Side-chain swaps in a minibinder against a bacterial thioredoxin-like fold domain-containing protein

Target sequence: MTIRILGPGCMNCQRLASETMSAVAELQLAADVEHVRDPVAISRYGVLATPTLIINGQIRSSGRVPSREKIKDWLEEYR

Starting binder, 91 residues: NPLSNEELLEKVEEAFERARRRYEETGEDDDDQYQYYFFLQIAAHVLLSNDRELIRRRLEALKEFKKRVEGDEEMSELVDELIERMEKVLQ

Backbone model:
Amino acid sequence: MTIRILGPGCMNCQRLASETMSAVAELQLAADVEHVRDPVAISRYGVLATPTLIINGQIRSSGRVPSREKIKDWLEEYR
Amino acid sequence: NPLSNEELLEKVEEAFERARRRYEETGEDDDDQYQYYFFLQIAAHVLLSNDRELIRRRLEALKEFKKRVEGDEEMSELVDELIERMEKVLQ
Repeated sequence: MTIRILGPGCMNCQRLASETMSAVAELQLAADVEHVRDPVAISRYGVLATPTLIINGQIRSSGRVPSREKIKDWLEEYR
Repeated sequence: NPLSNEELLEKVEEAFERARRRYEETGEDDDDQYQYYFFLQIAAHVLLSNDRELIRRRLEALKEFKKRVEGDEEMSELVDELIERMEKVLQ
């Protein structure tokens, strides 16, 4: 399972990272989580907002920090 | 002479760096300056990519973004420069 968080590291990016890591830990998943901060790399994703959460190459949230419960629901889809 | 696209990117990067440094020093992203200049940095890289579909999508987002930053003279100028150049690429 690959998880990517796109953004520069502002407060909302840190909140998204924290909630995502908690969701992964609570579900006891093995996940490759990376925070992508490089604007060149982010530009190639074609996303229009940050922070953006990508799970297994699929954009699940953009410009918002979803609830931990919602993140868990998405993670369960890939089990 | 007008700035090259690469020189415009440098100008955007300098503005972003000032906002990032302020955020790191204070812990505050007042008026979303750090986030907004990062958005412009991404837009500048999209412009330099010459990928017309990425540019088309980003141009639409920039026009909406412009409404949010009308009160910020520096940011408004950078947005206008990016919009103008993206429109030329798509012509």

The site on the target includes the loop from G7 to C10, the helix just after it, a helical patch around P39, I42 and S43, and the loop from G46 to P51. The binder lays helix 2 across this largely nonpolar surface, with helices 1 and 3 at the edges. All structures and binding outcomes here are computed predictions, not measurements.

The first design carries Q41->L/R57->L and is predicted to match the starting binder. Leucine rests on target P39 as the glutamine did, while binder position 57 gives up its hydrogen bond to the target G46 backbone. That bond seems dispensable, but neither swap is kept.

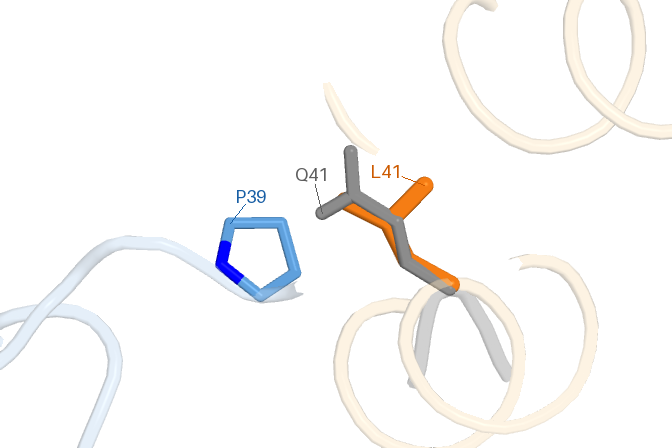
Q41->L beside target P39, with the old side chain gray, the new one orange and target residues blue. Throughout, dashed lines are the polar contacts of just the one model drawn; the discussion ignores those that don't recur across predictions.

Carrying L54->Y/R58->K, the binder forms a weaker predicted interaction than the start. On helix 3, L54 only grazes target S43 and G46, while R58 hydrogen-bonds to the target V47 backbone and leans on L48. The variant cannot be placed reliably, so crowding by the tyrosine is only a guess.

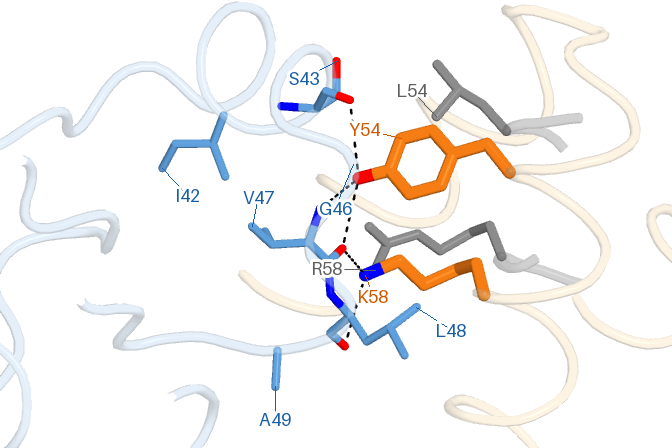
L54->Y/R58->K near target S43, G46, V47 and L48.

The binder bearing Q35->E/I42->V is predicted to stick better than the start. On helix 2, position 35 trades a hydrogen bond to the target T50 backbone for one to N12, and now lies against C10. Valine keeps the contacts with target P39, I42 and S43 using a smaller side chain. Either the new polar partner or an easier fit could be helping, and both swaps go forward.

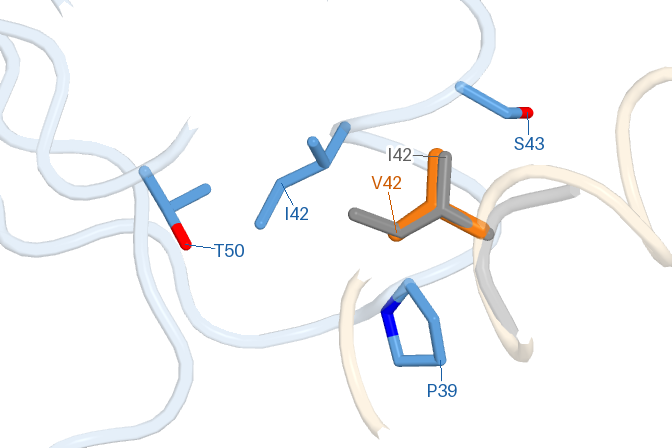
I42->V among target P39, I42, S43 and T50.

Engineered into the best design so far, F38->T/A61->E greatly loosens predicted binding. Binder F38 had nestled among target G7, P8, P39, I42 and T50, and A61 had touched target L48. No dependable pose emerges, but threonine is probably too small to replace a ring spanning both prolines.

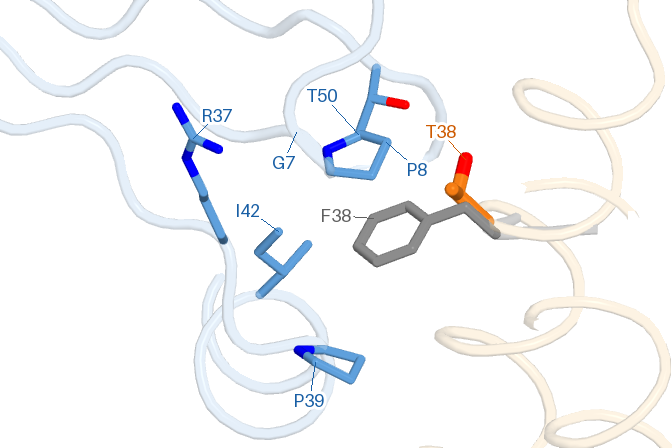
F38->T laid onto the earlier design's pose, with target P8, P39, I42 and T50.

With F16->Y/Q41->L/R58->N in place, the binder is predicted to outperform the best design so far. Y16 on helix 1 eases away from target P8, L41 stays on target P39, and N58 keeps target L48 while losing the backbone bond to V47. Meanwhile binder F39 gains target A49, and binder V42 and A43 reach target L48 as A61 recedes. Helix 2 may be settling closer to that loop, though no single swap can be credited. All three are kept.

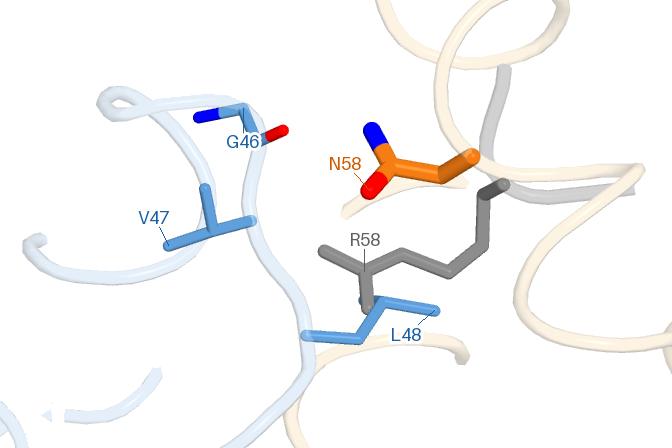
R58->N beside target G46, V47 and L48.

Carrying Y34->D/F38->W/H45->W, the binder forms a far weaker predicted interaction than the best design so far. These helix 2 positions had covered target P8, C10, P39 and V40, among others. The new contacts are uncertain, but putting a charge and two bulkier rings there plausibly spoils the fit.

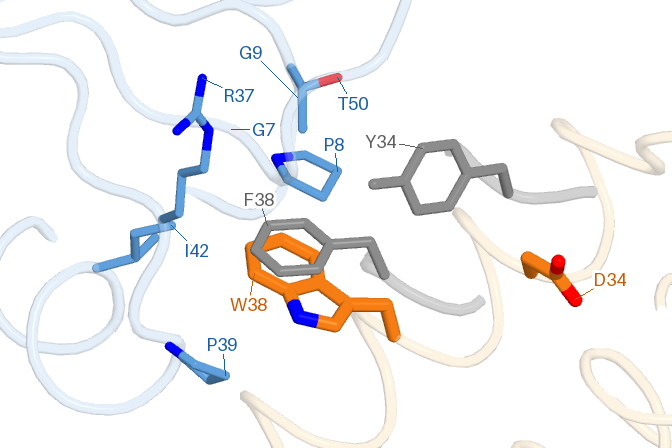
F38->W and Y34->D near target G7, P8, G9 and P39.

The design bearing F39->W/A43->H is expected to stick far worse than the best design so far. Tryptophan keeps target L48 and A49, adding T50 and a hydrogen bond to the L48 backbone. However, binder positions 42 and 43 lose their packing against L48, and binder Y23 loses its bond to the target M11 backbone. Extra bulk may buy local contacts by shifting the rest of the binder.

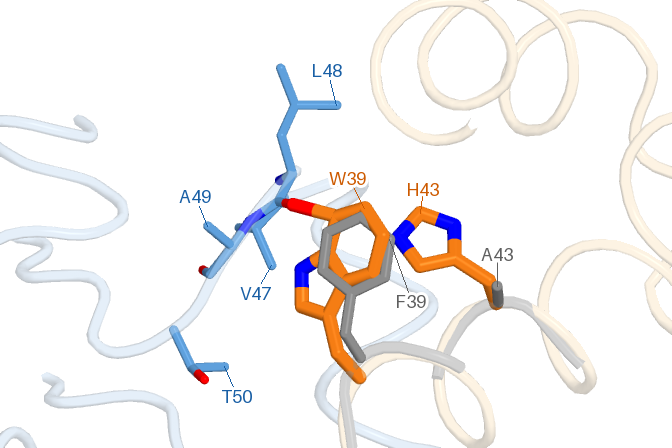
F39->W/A43->H along target V47, L48, A49 and T50.

Introducing G27->W/N58->F sharply loosens modelled binding. The binder's loop glycine had brushed target M11, and tryptophan finds no lasting partner. F58 adds target V47 to its L48 contact, but binder F39 loses target A49, and V42 and A43 lose target L48. The larger ring may prop helix 2 away from that loop.

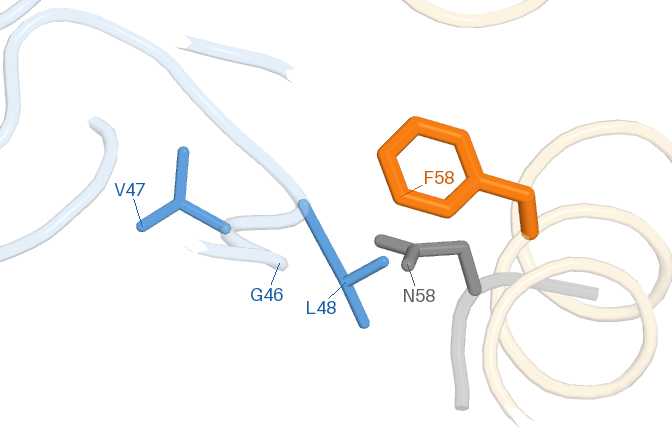
N58->F beside target G46, V47 and L48.

With Y23->V/F38->Y in place, the binder is predicted to fall far short of the best design so far. Valine lacks the reach and hydroxyl that let Y23 cover target C10 and bond to M11, while tyrosine at 38 brings a hydroxyl to a mostly nonpolar spot. Without a trustworthy pose, either could be responsible.

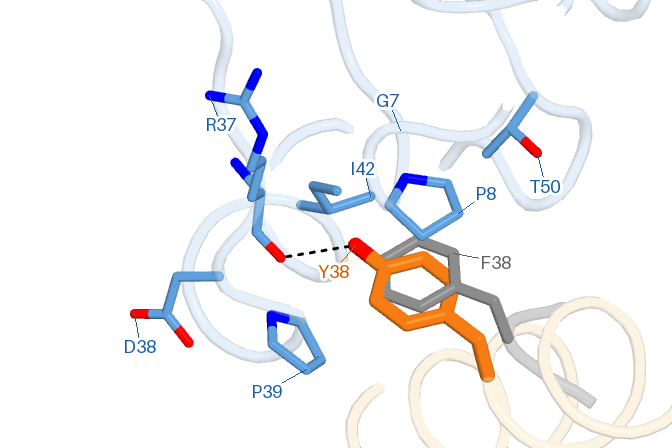
F38->Y among target P8, R37, P39, I42 and T50.

Carrying E35->L/R57->Q, the binder has a weaker computed interaction than the best design so far. Leucine lies on target P8 and C10 but cannot hydrogen-bond to N12, and binder position 57 still just skims target G46. Binder Y23 also loses target C10, and Y34 its bond to target P8, so the glutamate may help align its neighbours.

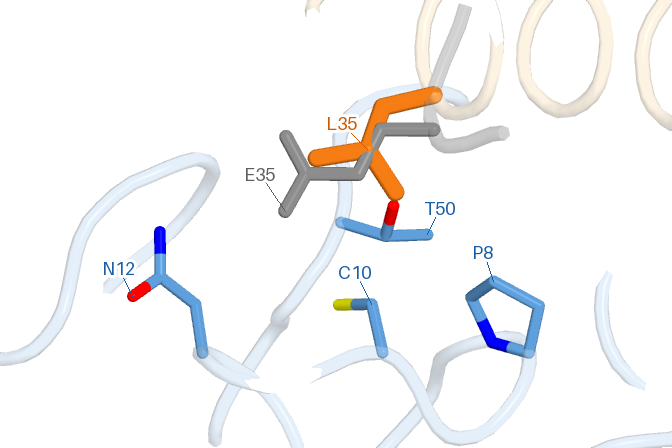
E35->L near target P8, C10, N12 and T50.

The binder bearing V46->M/A61->E is predicted to stick better than the best design so far. Valine reached only target S43, whereas the longer, flexible methionine extends from helix 2 to target G46 and L48 too, although binder A43 loses L48. E61 only brushes target L48 and A49, making methionine the likelier contributor. Both swaps are kept, and this tolerance of E61 points to F38->T as the trouble in their earlier pairing.

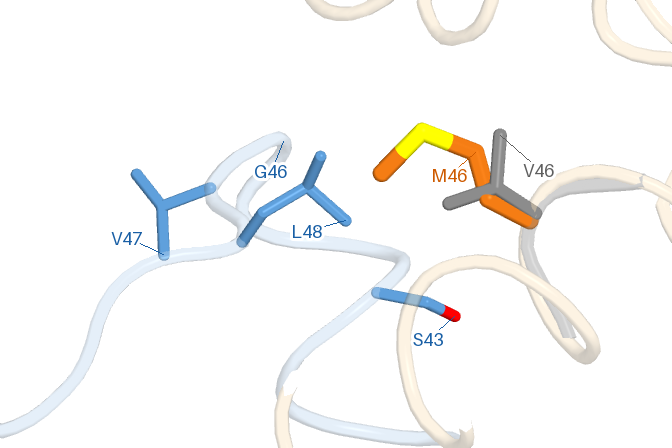
V46->M beside target S43, G46, V47 and L48.

Built into this new best design, Y34->F/F38->T greatly loosens predicted binding. Both positions now touch only target P8. Position 34 loses its backbone hydrogen bond and target C10, while position 38 loses target G7, P39, I42 and T50, probably leaving the centre of the interface underfilled.

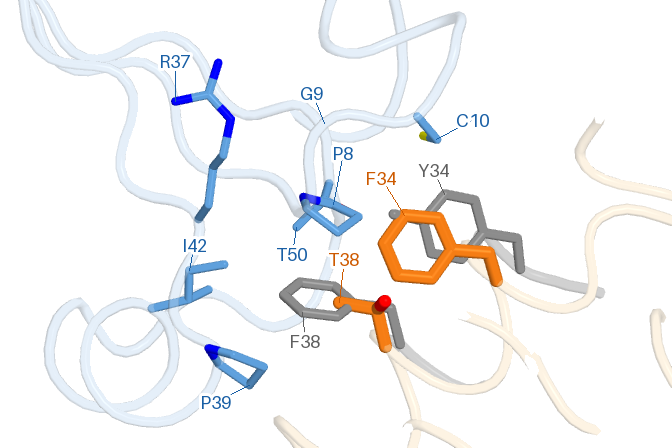
Y34->F/F38->T near target P8, C10, P39 and I42.

With V42->I/E61->A in place, the binder underperforms the best design so far by a wide predicted margin. Both swaps restore starting residues. Isoleucine meets the same target residues as valine, and position 61 remains marginal, so the contacts do not explain the drop.

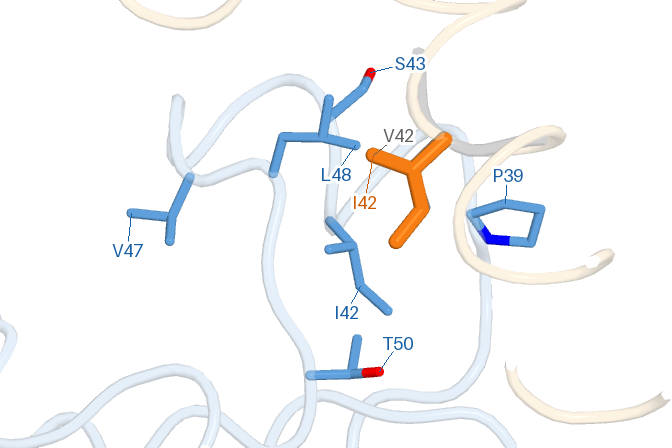
V42->I among target P39, I42, S43 and L48.

Carrying P2->N/D31->A/Y34->F, the binder forms a predicted interaction about equal to that of the best design so far. In the binder's loops, position 2 stays off the target, A31 grazes target M11, and E28 comes to rest on it. F34 holds target P8 and C10 without the hydrogen bond, so the hydroxyl looks optional, unless the loop contacts compensate. These swaps are not kept.

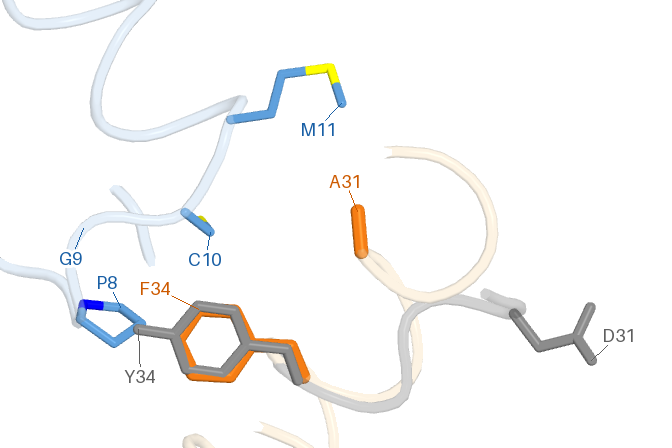
Y34->F and D31->A beside target P8, G9, C10 and M11.

The design bearing G27->P/L41->A/M46->S is expected to stick far worse than the best design so far. P27 makes no stable contact and A41 still touches target P39, but serine hardly reaches target S43 and gives up G46 and L48. Hydrogen bonds from binder E35 to target N12 and from binder N58 to the target G46 backbone also vanish. Lost nonpolar coverage is a plausible cause.

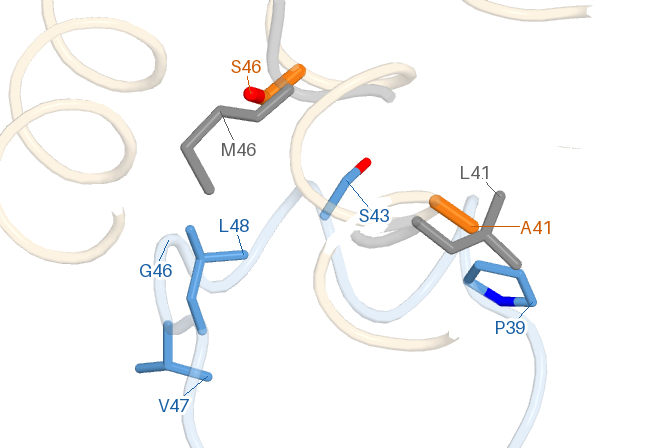
M46->S and L41->A near target P39, S43, G46 and L48.

Introducing Y34->R/E61->K/L62->M loosens computed binding severely. M62 gains a hold on target L48 and K61 stays peripheral, but arginine leaves target P8 and only skims C10. Binder Y23 and E35 lose C10 too, suggesting that a ring at 34 supports this whole cluster.

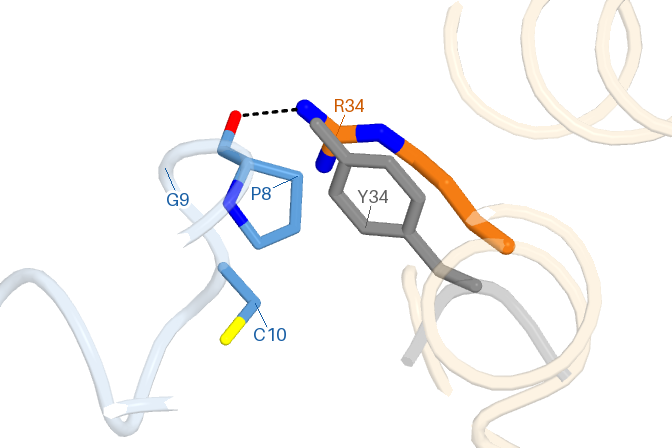
Y34->R beside target P8, G9 and C10.

With Y23->H/Y34->S/F39->Y in place, the binder is predicted to underperform the best design so far. Y39 keeps target L48 and A49, but H23 and S34 disengage from the target's P8 to M11 stretch, and E35 loses target N12. Uncovering that stretch is the likely cost.

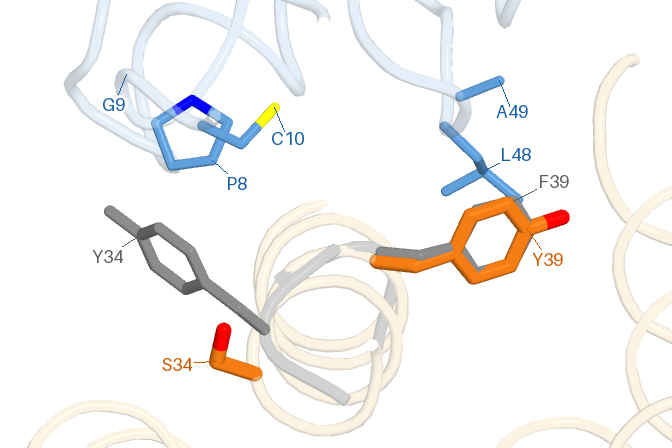
F39->Y and Y34->S with target P8, C10, L48 and A49.

Carrying Y23->F/F38->T, the binder forms a far weaker modelled interaction than the best design so far. F23 lies on target G9 and C10 without the bond to M11, and T38 again retains only target P8. Every design containing F38->T drops steeply whatever accompanies it, which implicates the missing ring.

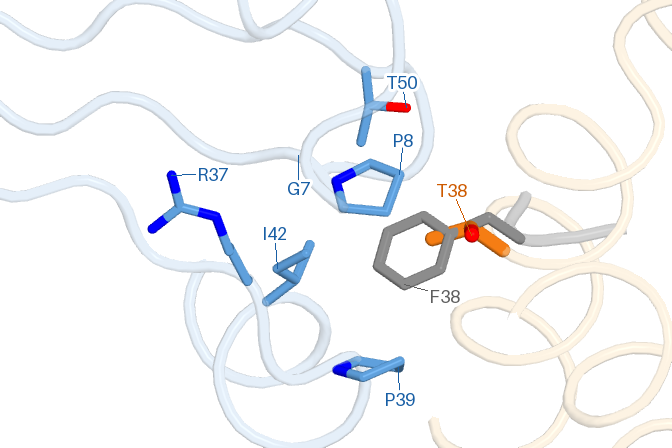
F38->T among target G7, P8, P39, I42 and T50.

The best design overall carries F16->Y/Q35->E/Q41->L/I42->V/V46->M/R58->N/A61->E and is predicted to bind far better than the start.

Its sequence: NPLSNEELLEKVEEAYERARRRYEETGEDDDDQYEYYFFLLVAAHMLLSNDRELIRRNLEELKEFKKRVEGDEEMSELVDELIERMEKVLQ

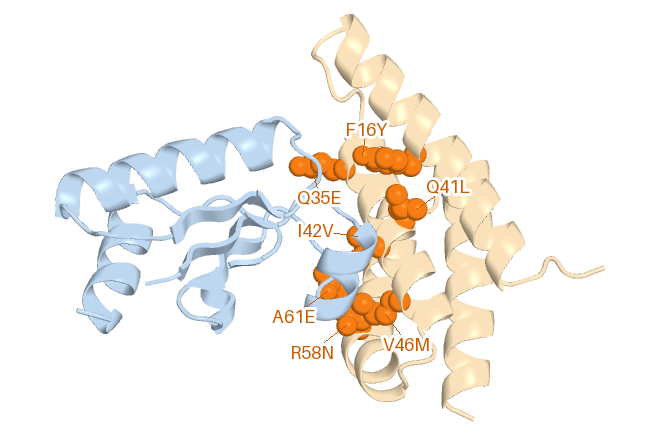
The final complex, with the target pale blue, the binder pale orange and side chains that differ from the start as orange spheres.

For this target, the predictions favor a closely fitted, mostly nonpolar helix 2, with the caveat that every swap is tested alongside others. Binder position 38 appears to need phenylalanine between target P8 and P39. Around target C10, the favored binder residues are tyrosine at 23, an aromatic ring at 34 and a glutamate at 35 that bonds to target N12. Binder L41, a compact V42 and H45 cover the patch around target P39, while F39, a long M46 and a modest N58 hold the loop around target L48.

The predictions argue against replacing F38, putting small or charged residues at 34, shortening 46, or adding bulky rings at 39, 43 and 58. A new local contact seems to be worth little when it costs helix 2 its fit elsewhere.